Target, a single-stranded DNA-binding protein from a Chloroflexota bacterium: MAELGVFGVGVATADPELRNVGEKQTAVCTVSLAFNRSYQNKERKWETEPCFLRAQVWGARAERMAELVKKGQPIYVCGYLKQDSWEKDGQKRVSYSITLRDFQLCQKNGKKKSADEPQPANATTAPASAPADNGDDDIPF

Starting design, a 77-residue helical minibinder: SREARRAWQMVMMLHDWLQEQIDAGAPFGELRALRRLLMRQARRLRELDPELGRRFFRIYRPLRARYRRIAEEARRQ

A model of the two together, with the target as the first chain:
């Protein structure tokens, strides 16, 4: 029983759309993502080829995505591929999307890599603000 | 269980992804984000199947050591 797992960094091509669906009014957030793959062509030059997929996330994560993600935001995603099939005008239709299990924004230095030019190296002169998030670094065995 | 096996697959893929990003010298902010994603999935795995969770955390120890060294270097800068 293997589902097709999907993971990567996708860039939101538009602002996410939040909806409530169904009898329980469950939140779902949908976002279109561009995944770029880099490869070296015959001339040994690096090229980029985009892959576009819609993604959806449910529940509390849907509300978080709608709040935090905007067009142009790179997000780290993990989830599973979903196929939807239906008929319209006697024709079978199929589309693919990703059902996200989770996602994560880079909320500090990683954001500079996504859209902006590189920052100068002297950013370390800023005073320390809040205590560092040390809990994430220490996992008991 | 079937859900635990799916969670294991996802956790191992994220583990390998973090290792690749460390090998590639990705900025610490990106490594921290990816590690946070990995840890949430690893904790979920442990809740679903404690034996698989313990097995993952044993596998993770070398990668954790690499990550912690990078995190310490980033704090000094």
């Amino acid at each position: 029983m293997a589902e097709l797992g999907v993971f990567g960094v996708g860039v939101a091509t538009a602002d996410p759309e939040l909806r409530n669906v169904g009898e329980k009014q469950t939140a779902v957030c949908t976002v279109s993502l561009a995944f770029n793959r880099s490869y070296q062509n015959k001339e040994r030059k690096w090229e980029t080829e985009p892959c576009f997929l819609r993604a959806q996330v449910w529940g509390a994560r849907a509300e978080r995505m709608a709040e935090l993600v905007k067009k142009g935001q790179p997000i780290y995603v993990c989830g599973y591929l979903k196929q939807d099939s239906w008929e319209k005008d006697g024709q079978k239709r199929v589309s693919y999307s990703i059902t996200l299990r989770d996602f994560q924004l880079c909320q500090k230095n990683g954001k500079k890599k996504s859209a902006d030019e590189p920052q100068p190296a002297n950013a370390t002169t800023a005073p320390a603000s809040a205590p560092a998030d040390n809990g994430d670094d220490d996992i008991p065995f | 269980s079937r859900e635990a096996r799916r969670a294991w697959q996802m956790v191992m893929m994220l583990h390998d992804w973090l290792q690749e990003q460390i090998d590639a010298g990705a900025p610490f902010g990106e490594l921290r984000a990816l590690r946070r994603l990995l840890m949430r999935q690893a904790r979920r795995l442990r809740e679903l199947d404690p034996e698989l969770g313990r097995r993952f955390f044993r596998i993770y120890r070398p990668l954790r050591a690499r990550y912690r060294r990078i995190a310490e270097e980033a704090r000094r800068q």

The site lay on the target's β-strands, where Phe7, Tyr76 and Cys78 offered a largely nonpolar surface beside Arg101, Asp102 and Gln104. Binder helices 1 and 2 covered these strands, while helices 2 and 3 met the acidic C-terminal tail. All structures and binding outcomes here were computed, and none was measured. Each step mutated the best design so far, called the template.

In step 1, the p.Trp17His/p.Ala42Leu/p.Phe57Arg variant was predicted to gain affinity, and it became the template. On helix 1, Trp17 had spread over target Phe7, Gly8, Val9 and Tyr76. The smaller, polar His17 still lay against both aromatic rings and added a hydrogen bond to Tyr76. On helix 3, Arg57 kept the phenylalanine's contact with target Ile139, reached Phe141 and hydrogen-bonded to the Pro140 backbone. Position 42 made no steady contact before or after. Either new hydrogen bond may have helped, but the binder also shifted, and no mutation could be credited alone.

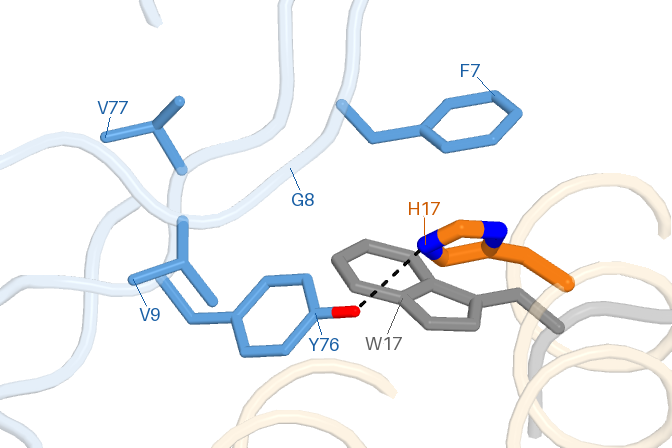
The p.Trp17His mutation near target Phe7, Val9 and Tyr76, with the old side chain gray, the new one orange and target residues blue. In every panel, a dashed line is a polar contact in that particular model; a bond that most other predictions lack is treated as absent in the text.

In step 2, the p.Arg6Glu/p.Gly29Glu/p.Pro50Glu/p.Tyr60His change helped predicted binding and was carried forward. Arg6 on helix 1 had formed a salt bridge with target Glu3 but sat near the like charge of Arg101. Glu6 gave up both, only grazing Tyr80 and Arg101. Glu29 brushed target Gln107, positions 50 and 60 had no steady partners, and binder Arg32 gained a hydrogen bond to the Gln107 backbone. Relief of repulsion was one possible explanation.

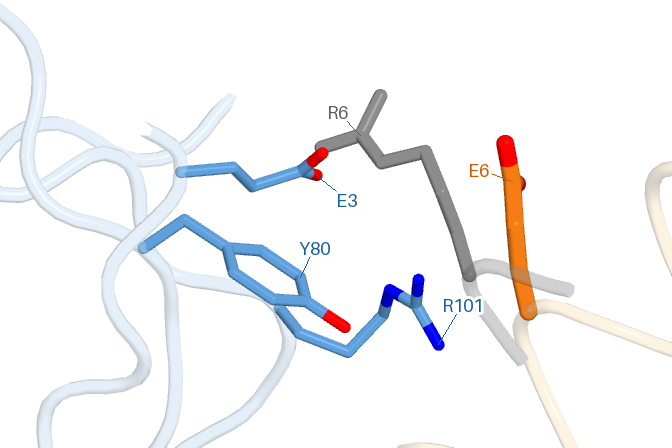
The p.Arg6Glu mutation with target Glu3, Tyr80 and Arg101.

In step 3, the binder carrying p.Glu30Arg/p.Arg36Ser/p.Leu37Ala showed a large loss of predicted affinity relative to the template. It could not be placed reliably on the target, leaving only the old contacts as evidence. On helix 2, Glu30 had rested on target Val9 and Tyr76, Arg36 on Gln104, and Leu37 between the segments Tyr76–Cys78 and Asp102–Gln104. Alanine was probably too short to fill that space, although the other mutations may have added to the loss.

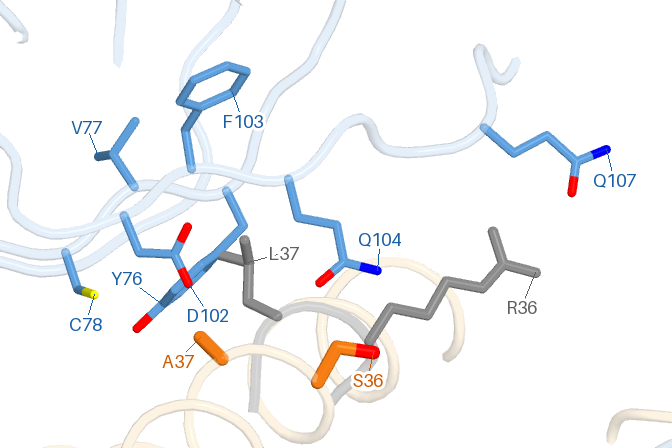
The p.Leu37Ala and p.Arg36Ser mutations with target Tyr76, Cys78 and Gln104.

Step 4 introduced p.Gln21Asn/p.Leu34Lys/p.Leu37Phe. Predicted affinity worsened sharply, and no dependable complex emerged. Binder Gln21 had scarcely reached target Tyr76, whereas Leu34 had packed against it. Lysine would bring a charge to that nonpolar contact, and a rigid phenyl ring might not fit the space Leu37 had occupied.

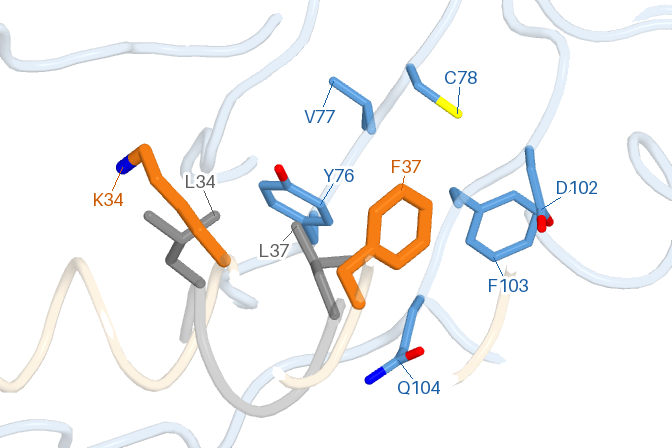
The p.Leu37Phe and p.Leu34Lys mutations with target Tyr76, Cys78 and Phe103.

For the p.Glu6Ile/p.Glu30Asn/p.Leu37Met variant of step 5, modelled binding deteriorated greatly. Ile6 packed on target Glu3 and Tyr80, while Asn30 left Val9 for Cys106 and the Gln107 backbone. Met37 retained most of leucine's partners but lost Phe103. In the shifted complex, binder His17 parted from Tyr76, and binder Arg40 approached the like charge of target Arg61. The new contacts apparently did not compensate for this poorer seating.

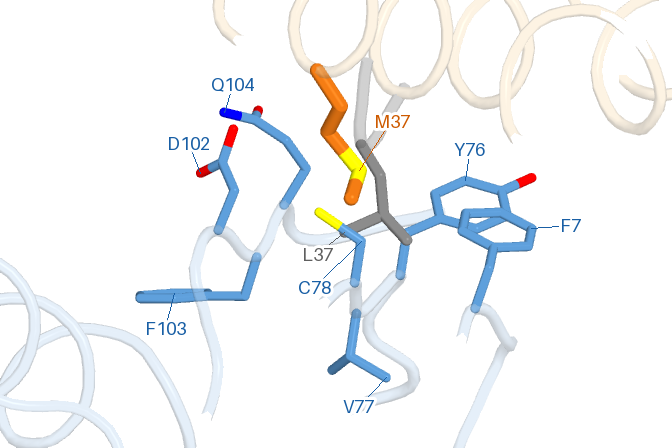
The p.Leu37Met mutation with target Tyr76, Cys78 and Phe103.

In step 6, the p.Arg32His/p.Arg40Ala variant was expected to lose affinity. Arg40 on helix 2 had made a salt bridge with target Asp102 and hydrogen bonds to Gln104 and the Phe103 backbone, a network well suited to a long side chain ending in a guanidinium group. Ala40 merely skimmed Asp102, and His32 lost the bond to Gln107. Binder Arg36 picked up a hydrogen bond to Gln104, apparently too little to compensate.

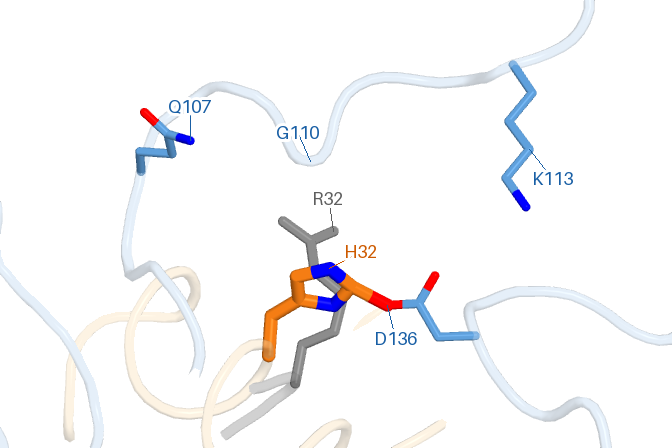
The p.Arg32His mutation with target Gln107, Lys113 and Asp136.

In step 7, the p.Arg32His/p.Ala33Thr/p.Leu34Trp change was about neutral for predicted binding, so the template stayed. Thr33 kept target Tyr76 and Gln104 but lost Cys106. Trp34 extended beyond Tyr76 to Phe7, Gly8 and Val9, while binder His17 lost its hold on Tyr76, suggesting that one contact was traded for another. His32 again lacked a steady partner, and its tolerance here pointed to p.Arg40Ala as the likelier cause of the loss in step 6.

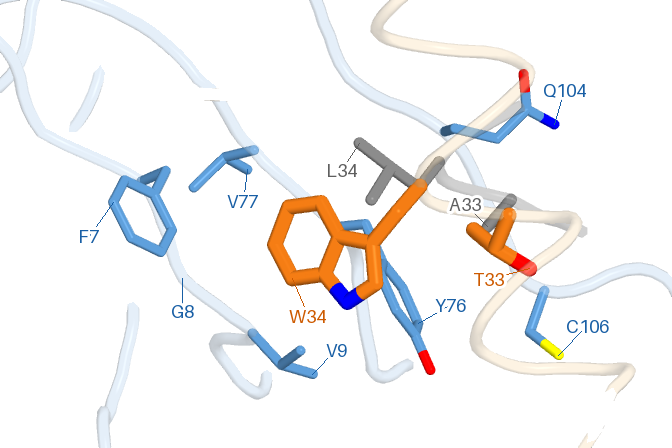
The p.Ala33Thr and p.Leu34Trp mutations with target Phe7, Val9, Tyr76 and Gln104.

In step 8, the binder carrying p.His17Tyr/p.Met39Tyr/p.Arg40His/p.Arg57His showed far lower predicted affinity than the template, and its position was uncertain. Met39 and Arg57 had made little or no steady contact in this template, so suspicion fell on the other two mutations. Tyrosine could disturb the His17 hydrogen bond to target Tyr76. Histidine, shorter than arginine and mostly uncharged, was unlikely to sustain the salt bridge to Asp102.

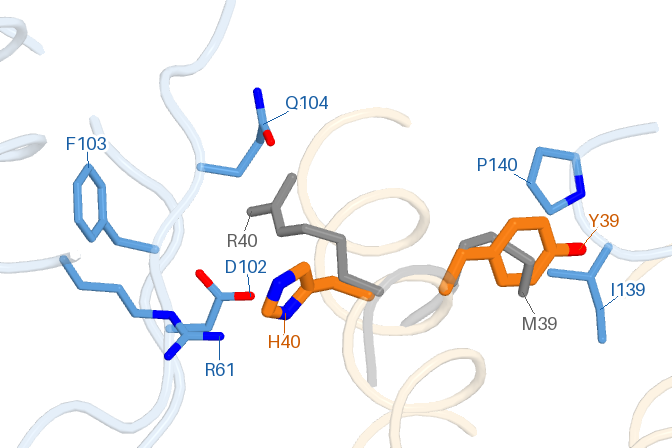
The p.Arg40His and p.Met39Tyr mutations with target Asp102, Gln104 and Ile139, the variant laid onto the template's pose.

Step 9 tested p.Met13Glu/p.Arg40Glu/p.Gln41Phe. Computed affinity fell steeply, and no credible binding arrangement was found. Met13 on helix 1 had covered target Gly5, Phe7 and Tyr80, a poor setting for a carboxylate. Glu40 would face Asp102 with the same charge, and phenylalanine could not make the side-chain hydrogen bonds that Gln41 had formed with Arg101 and Asp102.

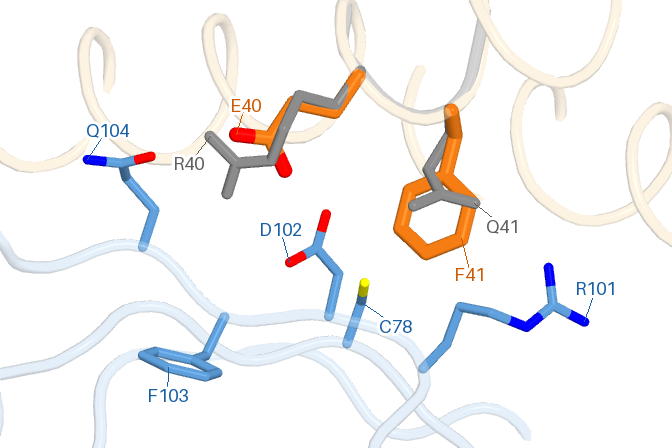
The p.Arg40Glu and p.Gln41Phe mutations with target Arg101, Asp102 and Gln104, the variant overlaid on the template's pose.

For p.Leu14Trp/p.Arg36Tyr/p.Leu37Met/p.Gln41Asn in step 10, binding was predicted to deteriorate severely. The model gave no trustworthy placement. Leu14 on helix 1 had fitted against target Phe7 and Cys78, where tryptophan might be too bulky. Tyr36 brought another ring to the position facing Gln104, Met37 removed leucine's branch, and Asn41 shortened the reach toward Asp102. Their effects could not be separated.

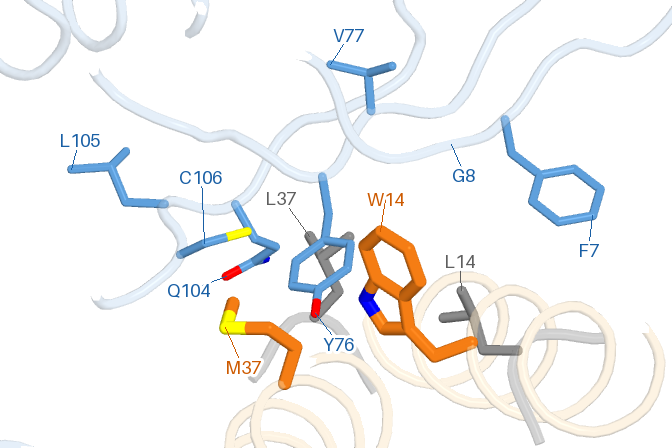
The p.Leu37Met and p.Leu14Trp mutations with target Phe7, Tyr76 and Gln104.

In step 11, the p.Ala33Glu/p.Leu37Arg/p.Met39Ser/p.Arg57His variant was expected to lose much of its affinity, and it found no definite seat on the target. Ala33 had sat close against target Tyr76, Gln104 and Cys106, one helical turn from Leu37. Burying long, charged side chains at both positions would probably cost more than altering the peripheral residues 39 and 57.

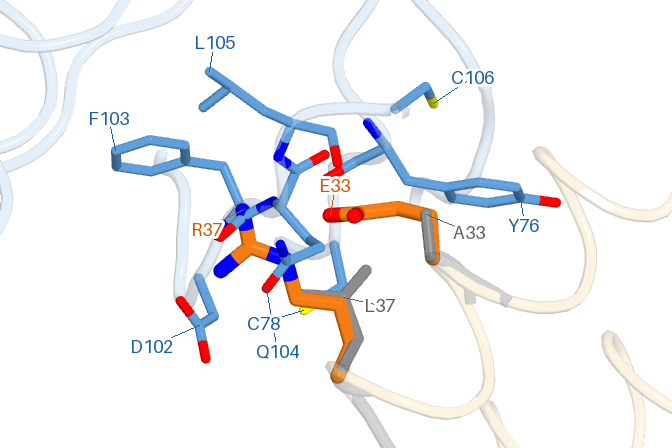
The p.Leu37Arg and p.Ala33Glu mutations with target Tyr76, Cys78 and Cys106, the variant superposed on the template's pose.

In step 12, the p.Arg36Ser/p.Leu37Ile/p.Arg40Glu change badly hurt predicted binding and left the complex unresolved. Serine shortened the side chain facing target Gln104, and isoleucine kept leucine's size while moving its branch toward the backbone. Glu40 again set a negative charge opposite Asp102. That reversal could have explained the result by itself, so little was learned about isoleucine.

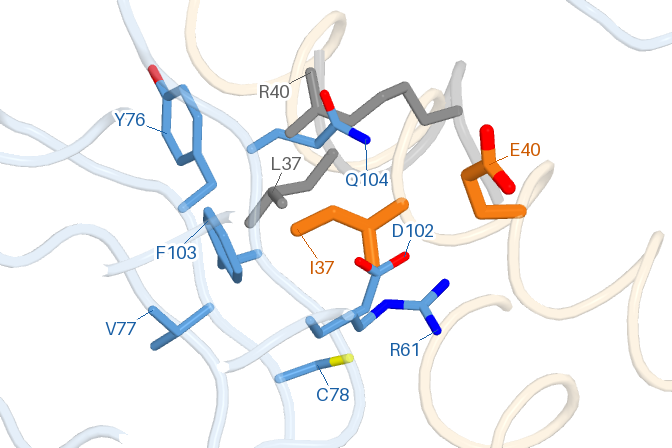
The p.Leu37Ile and p.Arg40Glu mutations with target Tyr76, Cys78 and Asp102.

In step 13, the binder carrying p.Glu6Arg/p.Glu29Asp/p.Leu37Ala showed a loss of modelled affinity against the template. Arg6 recovered its salt bridge to target Glu3, along with its unfavorable proximity to Arg101, and Asp29 rested on Gln107. Of all leucine's partners, Ala37 kept only Tyr76, and binder Glu30 and Ala33 slipped off that ring. This supported the inference that alanine underfilled the site.

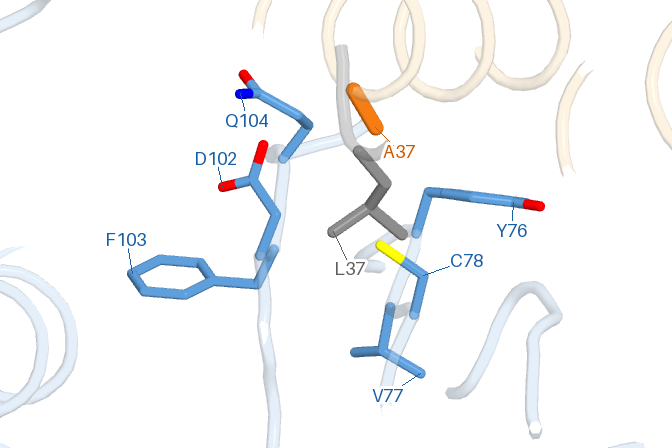
The p.Leu37Ala mutation with target Tyr76, Cys78 and Asp102 to Gln104.

Step 14 paired p.Ala33Arg/p.Leu37Met. Predicted affinity worsened greatly, with no convincing model of the complex. Arginine may have been too large for the space beside target Tyr76 and Cys106, where alanine and threonine had fitted. Met37 had appeared in the large losses of steps 5 and 10, however, so either mutation could have been responsible.

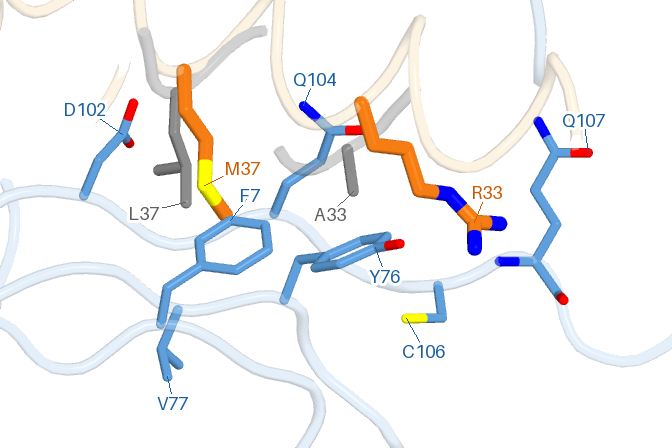
The p.Leu37Met and p.Ala33Arg mutations with target Tyr76, Gln104 and Cys106.

For p.Glu6Lys/p.Arg40Tyr/p.Arg44Lys in step 15, computed binding deteriorated sharply. Tyr40 leaned on target Gln104 but reproduced neither the salt bridge nor the hydrogen bonds of arginine, and binder Gln41 also lost its bond to Asp102. Lys6 made a backbone hydrogen bond with Tyr80, and Lys44 no longer approached the like charge of Arg101. Those modest benefits were probably outweighed by the broken network around Asp102.

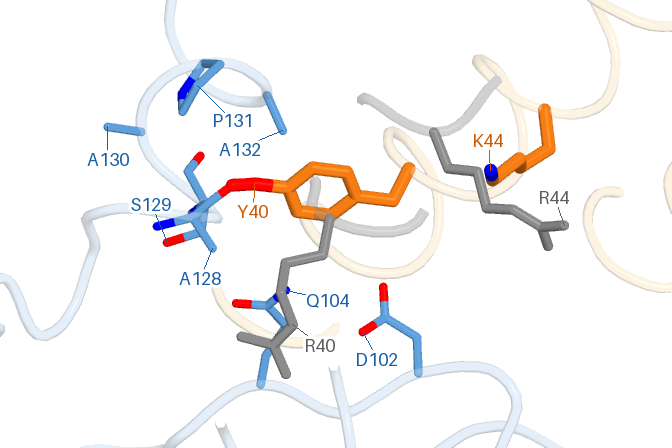
The p.Arg40Tyr and p.Arg44Lys mutations with target Asp102, Gln104 and Ala128 to Ala132.

In step 16, the p.Leu14Ile/p.Ala33Glu/p.Met39Phe/p.Arg40Met variant was predicted to lose affinity heavily and could not be positioned with confidence. Met40 offered some of arginine's length without a charge for target Asp102. Glu33 again threatened to crowd Tyr76, and Ile14 changed the shape presented to Phe7 and Cys78. Phe39 replaced a residue with no steady contact.

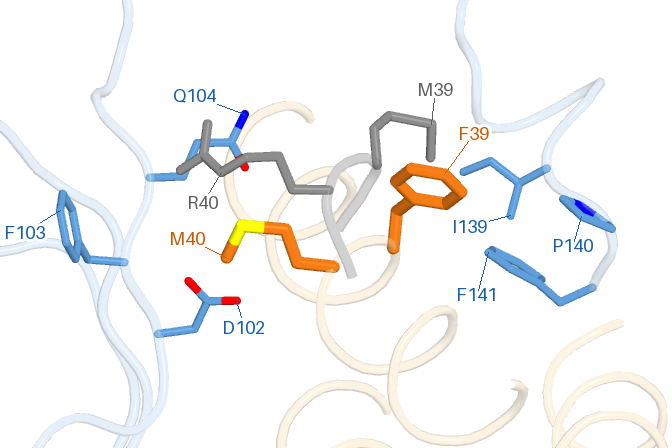
The p.Arg40Met and p.Met39Phe mutations with target Asp102, Gln104, Ile139 and Phe141.

In step 17, the p.Arg36Leu/p.Arg58Glu change helped predicted binding, and this variant replaced the template from step 2. Arg36 had packed on target Gln104 while lying near the positive Lys113. Leucine preserved the packing without the repulsion, a plausible source of the gain, even though binder Arg32 lost its bond to Gln107. Position 58 on helix 3 had no steady contact in either form, but an indirect effect of its charge reversal remained possible.

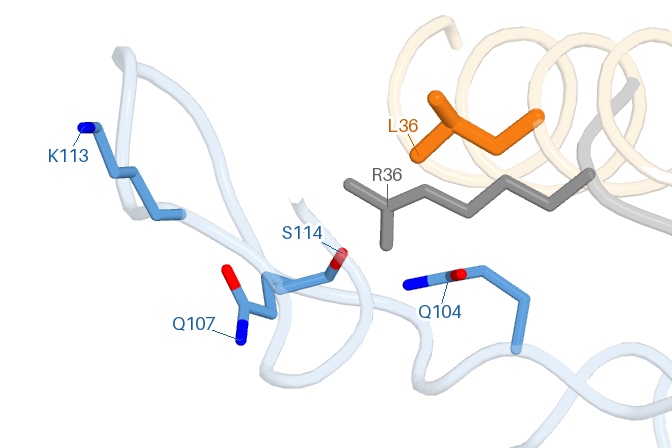
The p.Arg36Leu mutation with target Gln104 and Lys113.

In step 18, the binder carrying p.Leu37Gln/p.Ala71Met showed a large drop in expected affinity from the new template, and its placement became unreliable. Ala71 on helix 3 had made no steady contact, so position 37 was the likely cause. Glutamine is close to leucine in size, but its amide would be costly to bury against target Tyr76, Val77 and Cys78.

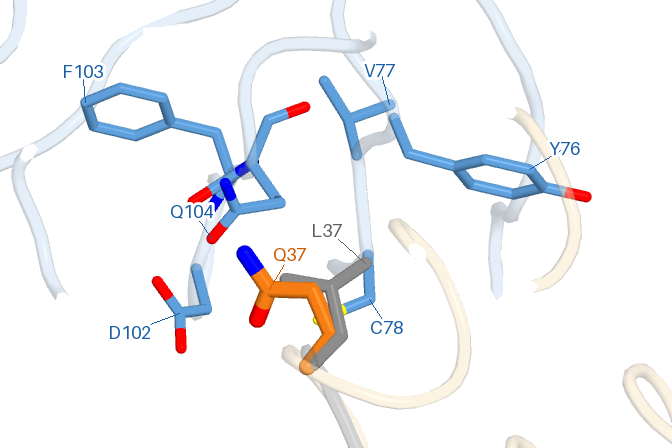
The p.Leu37Gln mutation with target Tyr76, Val77 and Cys78, the variant laid onto the template's pose.

Step 19 introduced p.Leu36Ala/p.Gln41Ile/p.Arg64Glu. Predicted affinity improved, and the mutations were kept. Ala36 still touched target Gln104, while Ile41 gave up glutamine's hydrogen bond to Asp102 and only grazed that residue and Cys78. The new contacts arose at the target's tail. Binder Glu64, at a previously unengaged position, packed on Phe141, as did Leu42, while binder Arg35 and Arg57 hydrogen-bonded to the backbones of Ile139 and Phe141, respectively. Better enclosure of the tail may have produced the gain, though no single mutation could be credited.

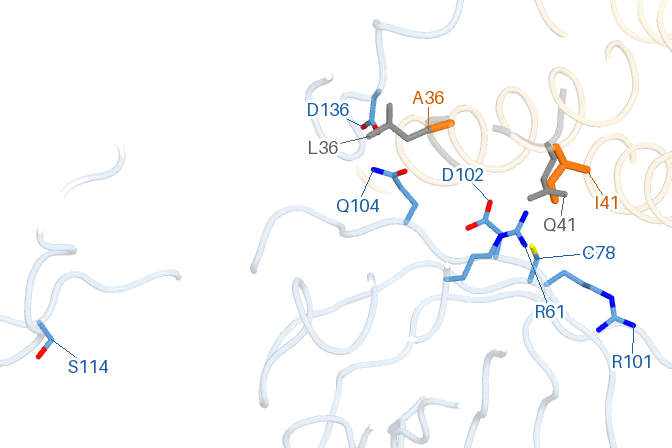
The p.Leu36Ala and p.Gln41Ile mutations with target Cys78, Asp102 and Gln104.

The best design overall combined steps 1, 2, 17 and 19. It was predicted to bind far better than the starting design, through a confidently modelled interface.

Final design: SREAREAWQMVMMLHDHLQEQIDAGAPFEELRALRALLMRILRRLRELDEELGRRFREIHRPLEARYRRIAEEARRQ

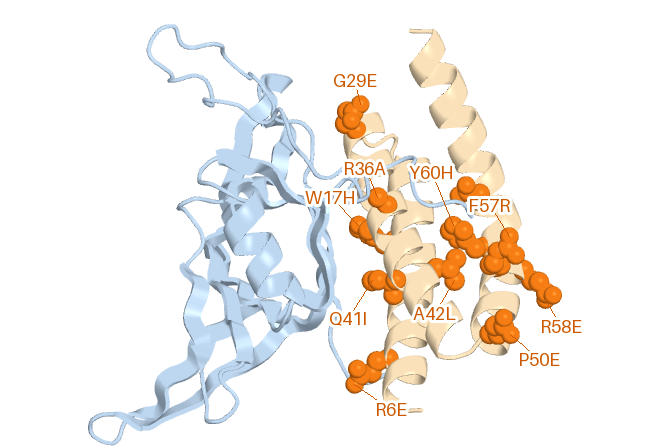
The whole final complex, with the target pale blue, the binder pale orange and side chains that differ from the start shown as orange spheres.

For this target, the predictions favored an interface centered on two helix 2 residues: a branched, nonpolar Leu37 between target Tyr76–Cys78 and Asp102–Gln104, and Arg40, whose charge and reach suited Asp102, Gln104 and the Phe103 backbone. Every variant replacing either fared worse, although each carried other mutations too. Around them, the models favored a small residue at binder position 33, and nonpolar Met10, Met13, Leu14 and Leu34 over target Phe7, Tyr76, Cys78 and Tyr80. Binder His17 supplied both packing and a hydrogen bond to Tyr76.

At the edges, the favored designs lacked a positive charge at binder positions 6 and 36, near target Arg101 and Lys113, and the hydrogen bond from position 41 appeared dispensable. They gathered binder Met39, Leu42 and helix 3 around target Phe141, with binder Arg35 and Arg57 holding the tail's backbone and Arg32 pairing with Asp136 and Asp137. The predictions argued against reshaping Leu37, removing or reversing the charge of Arg40, placing long charged side chains at position 33, and burying charge against the target's aromatic surface.